The starting design was an antibody Fv, one heavy and one light variable domain, set against a bacterial DUF2171 domain-containing protein. It had no well-defined position on that target, so none of its residues could be assigned a partner. All structures and changes in binding described here were predicted, not measured.

Target: MPDTSQIKEHMDVISSDKKTVGKVDHLEGADKIKLTKQSSPDGDHHHFIPVAWIDHVDQHVHLTKSGADITAHWEHEGRK

Starting design: VH: QVQLQQSGAELVKPGASVKLSCKASGYTFTRLNMNWVRQRPEQGLEWIGWINPYSGLTQYNEKFKGKATLTTDTSSSTAYMQLSRLTSEDSAVYFCARTGSLGELDYWGQGTLVTVSA VL: DIVMTQSPATLSVTPGDRVSLSCRASQSVRYDVHWYQQKSHESPRLLIKYAFFRESGIPSRFSGSGSGSDFTLSINSVEPEDVGVYYCQNYSDGRVTFGAGTKLELK

Co-folded model of the target and the binder:
């Protein structure tokens, strides 16, 4: 599993088909990346992707899933 | 406690439609996809499809396109599956199951038996 | 589409046996394999997620291993209550695929 210690706020998150999915807001617990609100379709909610989907980290966070799979499966921040 | 409570058994005639329900509790319903899985007598598990209750997006196993229609009602935290044009081949137990963060099906309903009989 | 092939179809065991159940993917799925137990007249129960993470409440005699295309569920000392059918599952490209199952039964 890739080392998440290199993941920083505002890094781009890139799908396996090279689409920008969003930007990192922060790591949520040990197992999820919380994306910024602007990364969501409505611009007003956070989404989460599992750390397990990380392929590698360089200047960006690269995922093993396509952009379509990510947006179809990603966890939505529930309304309070 | 996460729970998925499914509707009761159905006895229906060939050619009819049935709408099965799966009521979720113990988590925020819109956060995770809901799957439907078929198990015919003494057979394995067949994935039917999933629905994203937040967006309404669906994905179906090609085998079930035209047979199954997935919907949700977020105000009641309930997922539905309508099965149409039923035949004896559709007699089975149908499960709902929640997708966890890694693609696993972490919680399952108790199953709904559908019997298609002339 | 990914095909998940489980073997053997049936495994007859004596309590105390160490057993291994095989699941092979038709192409590499990295670690995206999950394992379920289904006892007679019950819903499936998640045992192992992402190849090797044991779900909360699952006895430590269950373990998972493998990567890429070859995966194994191991039971290091079978107990009578482990009788049932075991399924592997993959989630790729928005699709869920199950193996055909391995039936574990007592001799």
């Amino acid at each position: 599993m890739p080392d998440t210690s290199q993941i920083k706020e505002h890094m781009d998150v890139i799908s396996s088909d090279k689409k920008t999915v969003g930007k990192v807001d922060h790591l949520e617990g040990a197992d999820k990346i919380k994306l910024t609100k602007q990364s969501s379709p409505d611009g007003d909610h956070h989404h989460f992707i599992p750390v397990a989907w990380i392929d590698h980290v360089d200047q960006h966070v690269h995922l093993t899933k396509s952009g379509a799979d990510i947006t179809a499966h990603w966890e939505h921040e529930g309304r309070k | 406690q996460v729970q998925l409570q499914q509707s009761g058994a159905e006895l229906v005639k060939p050619g009819a439609s049935v709408k099965l329900s799966c009521k979720a509790s113990g988590y925020t319903f819109t956060r995770l996809n809901m799957n439907w899985v078929r198990q015919r007598p003494e057979q394995g598990l067949e994935w039917i499809g999933w629905i994203n209750p937040y967006s309404g997006l669906t994905q179906y196993n090609e085998k079930f396109k035209g047979k199954a229609t997935l919907t949700t009602d977020t105000s009641s935290s309930t997922a539905y599956m309508q099965l149409s044009r039923l035949t004896s081949e559709d007699s089975a137990v149908y499960f709902c199951a929640r997708t966890g963060s890694l693609g696993e099906l972490d919680y399952w309903g108790q199953g709904t038996l559908v019997t298609v009989s002339a | 589409d990914i095909v998940m092939t489980q073997s053997p179809a049936t495994l007859s065991v004596t309590p105390g046996d160490r057993v291994s159940l095989s699941c092979r993917a038709s192409q590499s799925v990295r670690y995206d394999v999950h394992w379920y137990q289904q006892k007679s007249h019950e819903s499936p129960r998640l045992l192992i997620k992402y190849a090797f993470f044991r779900e909360s409440g699952i006895p430590s005699r269950f373990s998972g291993s493998g990567s890429g295309s070859d995966f194994t569920l191991s039971i290091n000392s079978v107990e009578p209550e482990d009788v049932g059918v075991y399924y592997c599952q993959n989630y790729s490209d928005g699709r869920v695929t199950f193996g055909a199952g391995t039936k574990l039964e007592l001799k």

Residues are numbered sequentially along each chain, not by an antibody convention. Each variant was built on and compared with the template, the best design up to that point.

The first variant combined heavy R31N in CDR-H1 with light Y91L in CDR-L3, removing a positive charge and an aromatic ring. It scored below the template. Its placement remained uncertain, so no contact could account for the loss.

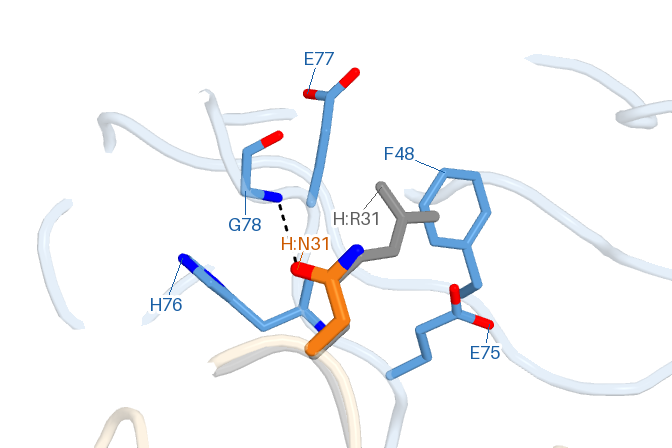
Heavy R31N with target F48 and E75 to G78, the old side chain in gray, the new one in orange and the target in blue. Throughout, dashed lines are the polar contacts of just the one model drawn; the discussion ignores those that don't recur across predictions.

Heavy N33F+S101V replaced two small polar residues in CDR-H1 and CDR-H3 with hydrophobic ones. The predicted effect was negative, and the Fv still did not settle. Both side chains had lost the ability to hydrogen bond, which may have mattered.

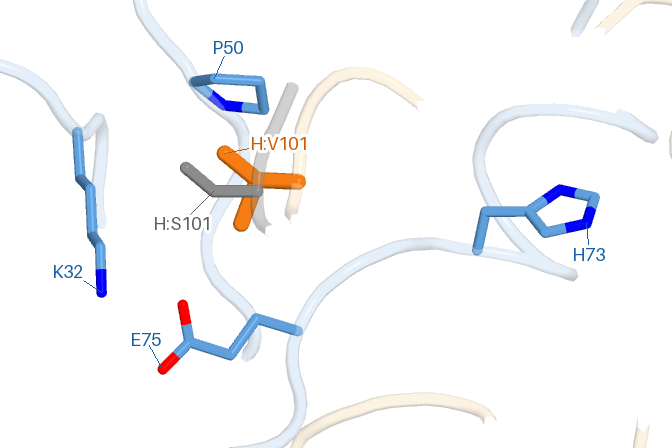
Heavy S101V with target K32, P50, H73 and E75.

Light Y50L exchanged a CDR-L2 tyrosine, with no assignable partner, for leucine. This was predicted to destabilize the complex. No reliable pose emerged, but the result suggested that the ring or its hydroxyl was useful.

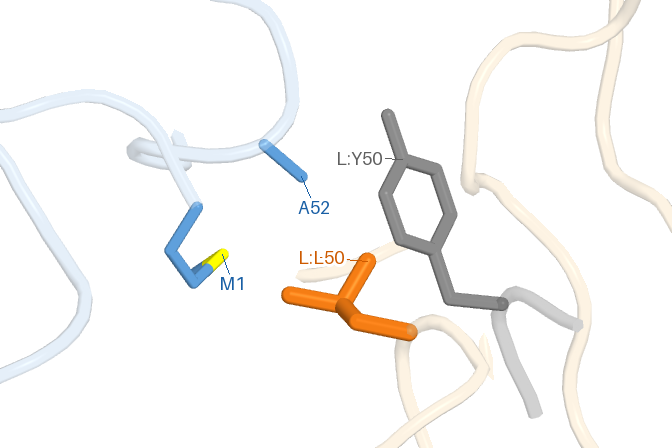
Light Y50L with target M1 and A52.

Heavy R31Y+light S92Y put tyrosines into CDR-H1 and CDR-L3 in place of an arginine and a serine. The result was a predicted loss, and the added aromatic surface did not anchor the Fv.

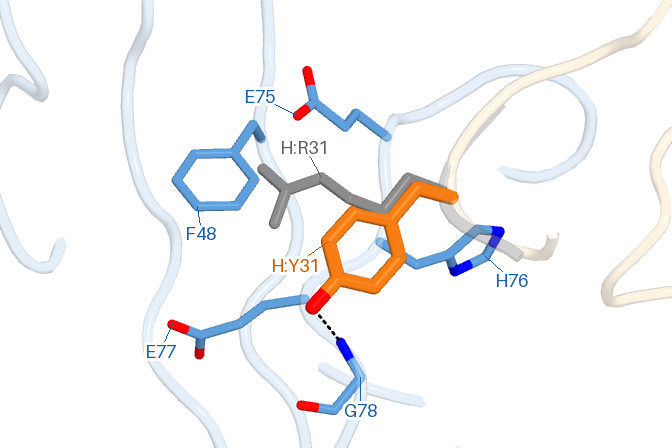
Heavy R31Y with target F48 and E75 to G78.

Heavy T30K+light Y50W added a positive charge to CDR-H1 and enlarged the CDR-L2 ring. The pair scored below the template, again without a dependable placement. Either substitution could have been responsible.

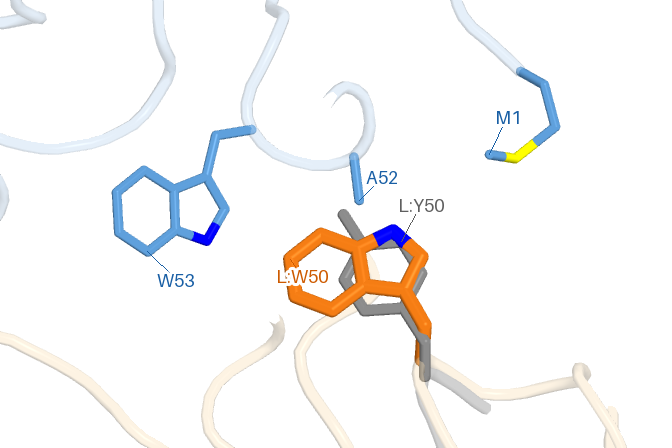
Light Y50W with target M1, A52 and W53.

Heavy T28D+Y54R introduced an acid in CDR-H1 and a base in CDR-H2, replacing neutral residues. The predicted effect was negative, and there was no trustworthy interface to explain it.

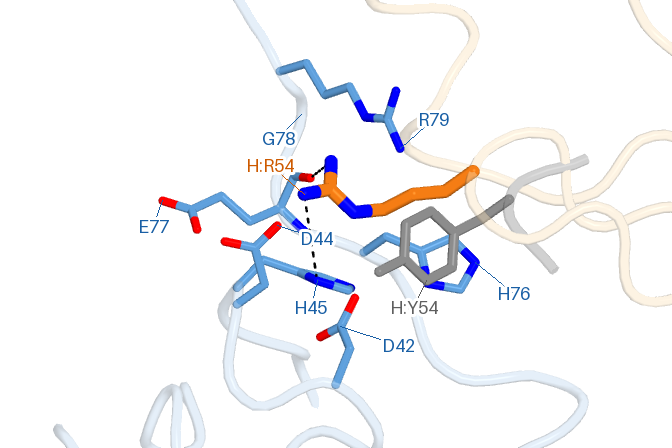
Heavy Y54R with target D42, D44, H45 and H76 to R79.

Light D32S removed a carboxylate from CDR-L1 while keeping the position small and polar. It brought a predicted loss. The pose stayed unresolved, though the negative charge had plausibly been contributing.

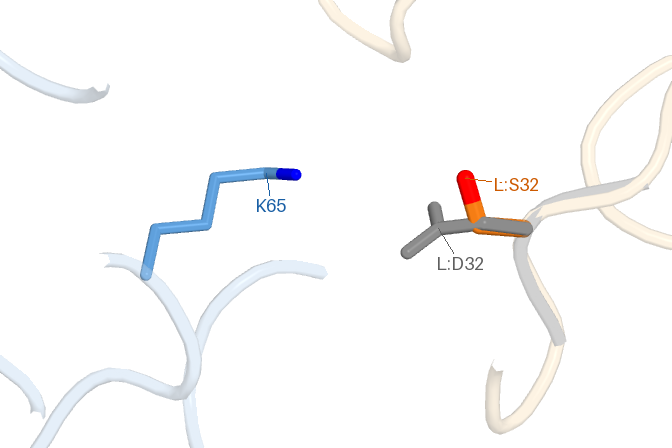
Light D32S with target K65.

Heavy L32W+N52S enlarged a CDR-H1 side chain and shortened one in CDR-H2. Together they were predicted to destabilize the complex, for reasons the uncertain structure could not reveal.

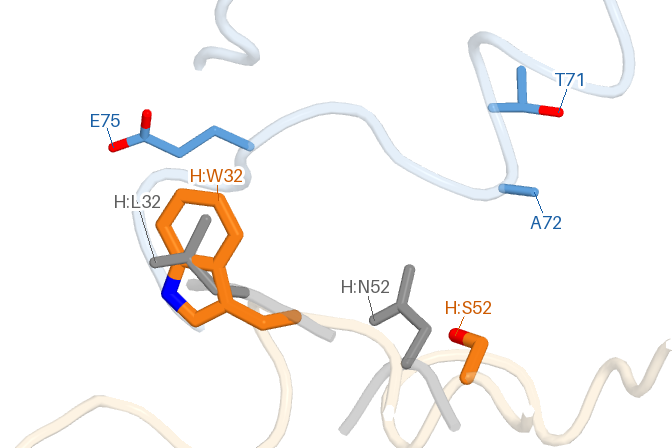
Heavy L32W+N52S with target T71, A72 and E75.

Heavy Y54I tested a branched aliphatic residue in place of the CDR-H2 tyrosine. It scored below the template and left the placement undefined. Hydrophobicity alone apparently could not replace a flat ring with a polar tip.

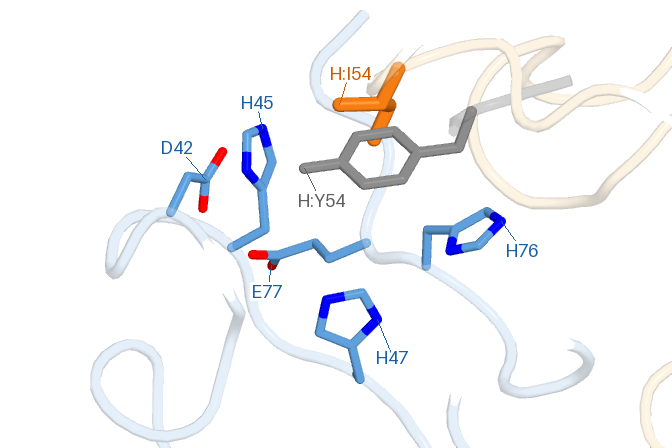
Heavy Y54I with target D42, H45, H47, H76 and E77.

Heavy E104G+light R30H removed an acid from CDR-H3 and changed a CDR-L1 arginine to histidine, neither old residue having a known partner. The predicted effect was positive, and this variant became the template. The Fv now took a defined position, with light H30 hydrogen bonding to target D55 on a strand and resting against target T64 in a loop. Heavy G104 made no lasting contact. The compact histidine may have suited that spot, or glycine may have let CDR-H3 bend differently; the pair could not be separated.

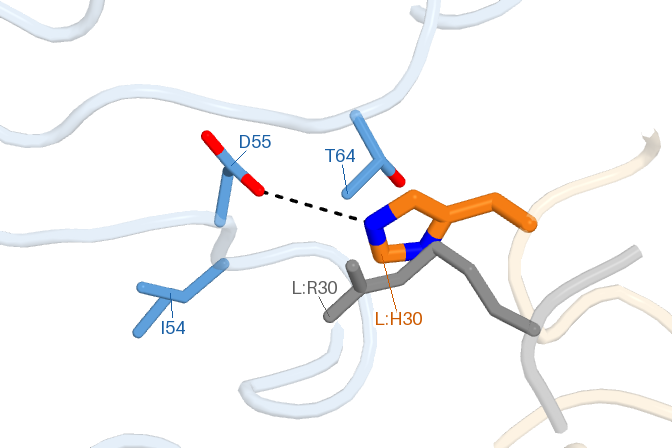
Light R30H with target I54, D55 and T64.

Next came heavy Y54H+light F53M. Heavy Y54 had hydrogen bonded to target D42 and lain against target H76, both in loops, while light F53 in CDR-L2 had covered target M1. The predicted loss was large, and the defined pose disappeared. One or both six-membered rings probably helped hold the Fv in place, in keeping with the earlier losses at heavy 54.

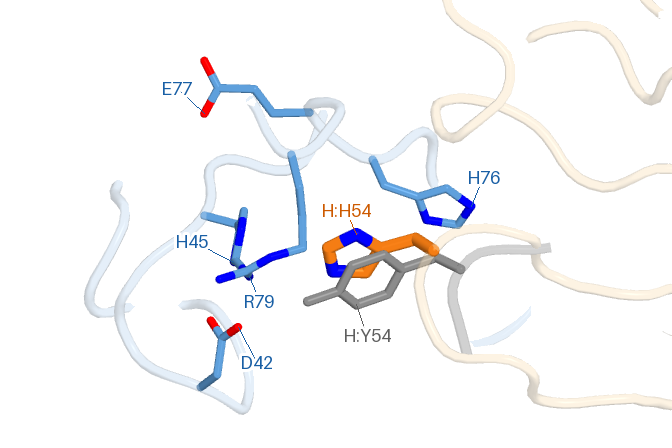
Heavy Y54H with target D42, H45, H76, E77 and R79.

Heavy P53T replaced a CDR-H2 proline that had no consistent contact with the target. It scored far above the template and was carried forward. The threonine made no consistent contact either, and heavy W50 lost a hydrogen bond to target H73, so the contacts did not explain the gain. Releasing proline's backbone constraint may have let the loop sit more comfortably.

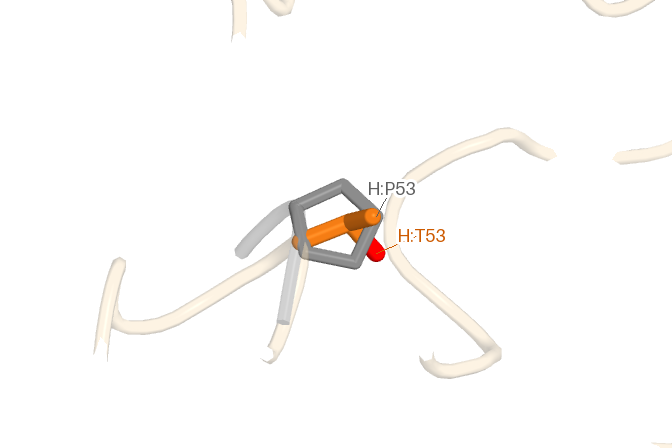
Heavy P53T, with no target residue near enough to be drawn.

Light Y91G+D93E altered two CDR-L3 residues facing a target helix. Light Y91 had packed against and hydrogen bonded to target D69 and H73, while light D93 had bonded through its backbone to target D69, despite their like charges. The variant was predicted to destabilize the complex. Glutamate kept both the bond and the unfavorable charge pairing, but glycine only grazed the helix. Heavy L102 also moved from target D31 and K32 to P50, and light Y50 lost a hydrogen bond to target W53. Removing the ring was the likelier cause, since it left little to support the helix.

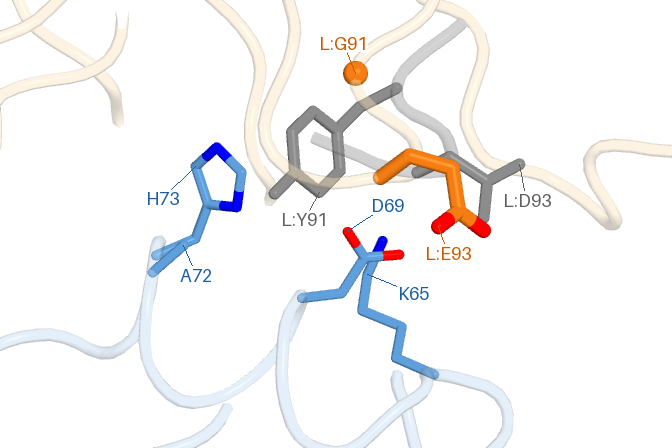
Light Y91G+D93E with target K65, D69, A72 and H73.

Heavy R31Y+light G94W introduced two aromatics. Heavy R31, though near the like charge of target K32, had lain along target E75 to E77, forming a salt bridge with E75 and hydrogen bonds to the backbone of H76 and E77. Light G94 had made a backbone hydrogen bond to target D69. Predicted binding was essentially unchanged, and the template was kept. The pose shifted, with heavy Y31 meeting target R79 and light W94 spreading over target W53, K65, D69 and H73 while bonding to D69. Heavy S101 and L102 took over target E75 from heavy R31 and L32, and heavy N33 and W50 lost target A72. The new contacts seemed to offset those surrendered.

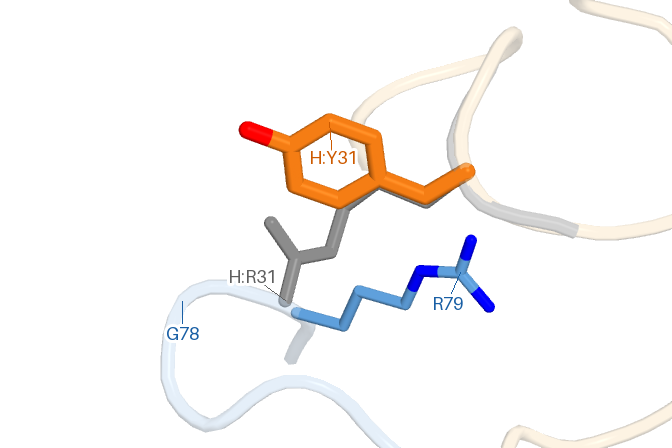
Heavy R31Y with target G78 and R79, the old binder laid onto the new pose.

Light Y91F+R95Q removed the hydroxyl from the ring bonded to target D69 and H73, and neutralized a CDR-L3 arginine that had no regular partner. A predicted gain made this the new template. Light F91 still packed against both helix residues without the hydrogen bonds, and light Q95 stayed clear of the target. Given the losses in variants carrying leucine or glycine at light 91, the ring appeared to matter more than the hydroxyl, although the gain could have come from either substitution.

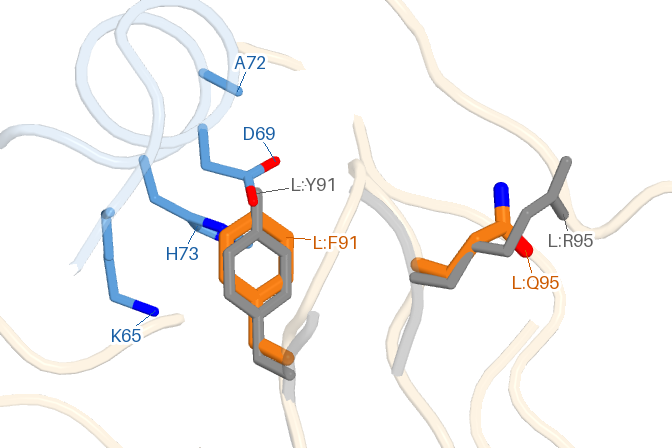
Light Y91F+R95Q with target K65, D69, A72 and H73.

Light S92R+G94K added two positive charges to CDR-L3, where the serine had only brushed target D69 and the glycine had bonded to it through the backbone. The pair was predicted to stabilize the complex and was retained. Light R92 remained marginal, while light K94 kept the backbone bond and added packing against target A72. No salt bridge appeared, but the positive charge may have eased the repulsion between light D93 and target D69.

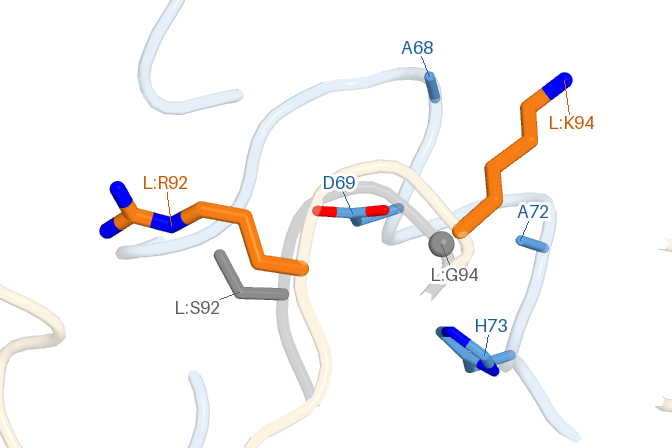
Light S92R+G94K with target A68, D69, A72 and H73.

This last variant was the best overall, scoring far above the start with a well-defined predicted interface. It carried heavy P53T+E104G and light R30H+Y91F+S92R+G94K+R95Q.

Final design: VH: QVQLQQSGAELVKPGASVKLSCKASGYTFTRLNMNWVRQRPEQGLEWIGWINTYSGLTQYNEKFKGKATLTTDTSSSTAYMQLSRLTSEDSAVYFCARTGSLGGLDYWGQGTLVTVSA VL: DIVMTQSPATLSVTPGDRVSLSCRASQSVHYDVHWYQQKSHESPRLLIKYAFFRESGIPSRFSGSGSGSDFTLSINSVEPEDVGVYYCQNFRDKQVTFGAGTKLELK

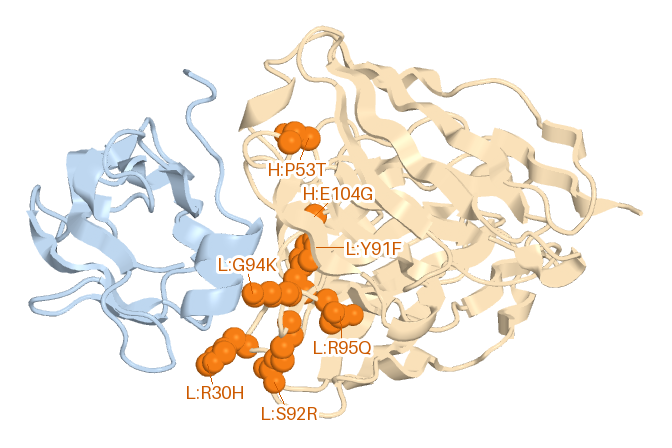
The final complex, with the target in pale blue, the binder in pale orange and the side chains that differ from the start as orange spheres.

The predictions favored a binder that gripped the target's D69 to H73 helix and the tail beyond it. On the helix, that meant an aromatic ring at light 91, backbone hydrogen bonds from light 93 and 94 to target D69, and probably positive charge nearby. Heavy W50 supplied another ring against target A72 and H73, and heavy N33 bonded to the backbone of A72. Along the tail, heavy R31 paired with target E75, heavy T30 and S101 added hydrogen bonds, and heavy Y54 lay against target H76 while now bonding to target H45.

Elsewhere, the favored residues were an acid at light 32 for a salt bridge with target K65, tyrosine at light 50 against target A52 and W53, phenylalanine at light 53 over target M1, and histidine at light 30 beside target T64. Away from direct contact, threonine was strongly preferred to proline at heavy 53. The changes to avoid, by these predictions, were trading the interface tyrosines for aliphatic residues, dropping the charge at light 32, and adding aromatic bulk on the assumption that it would tighten the fit.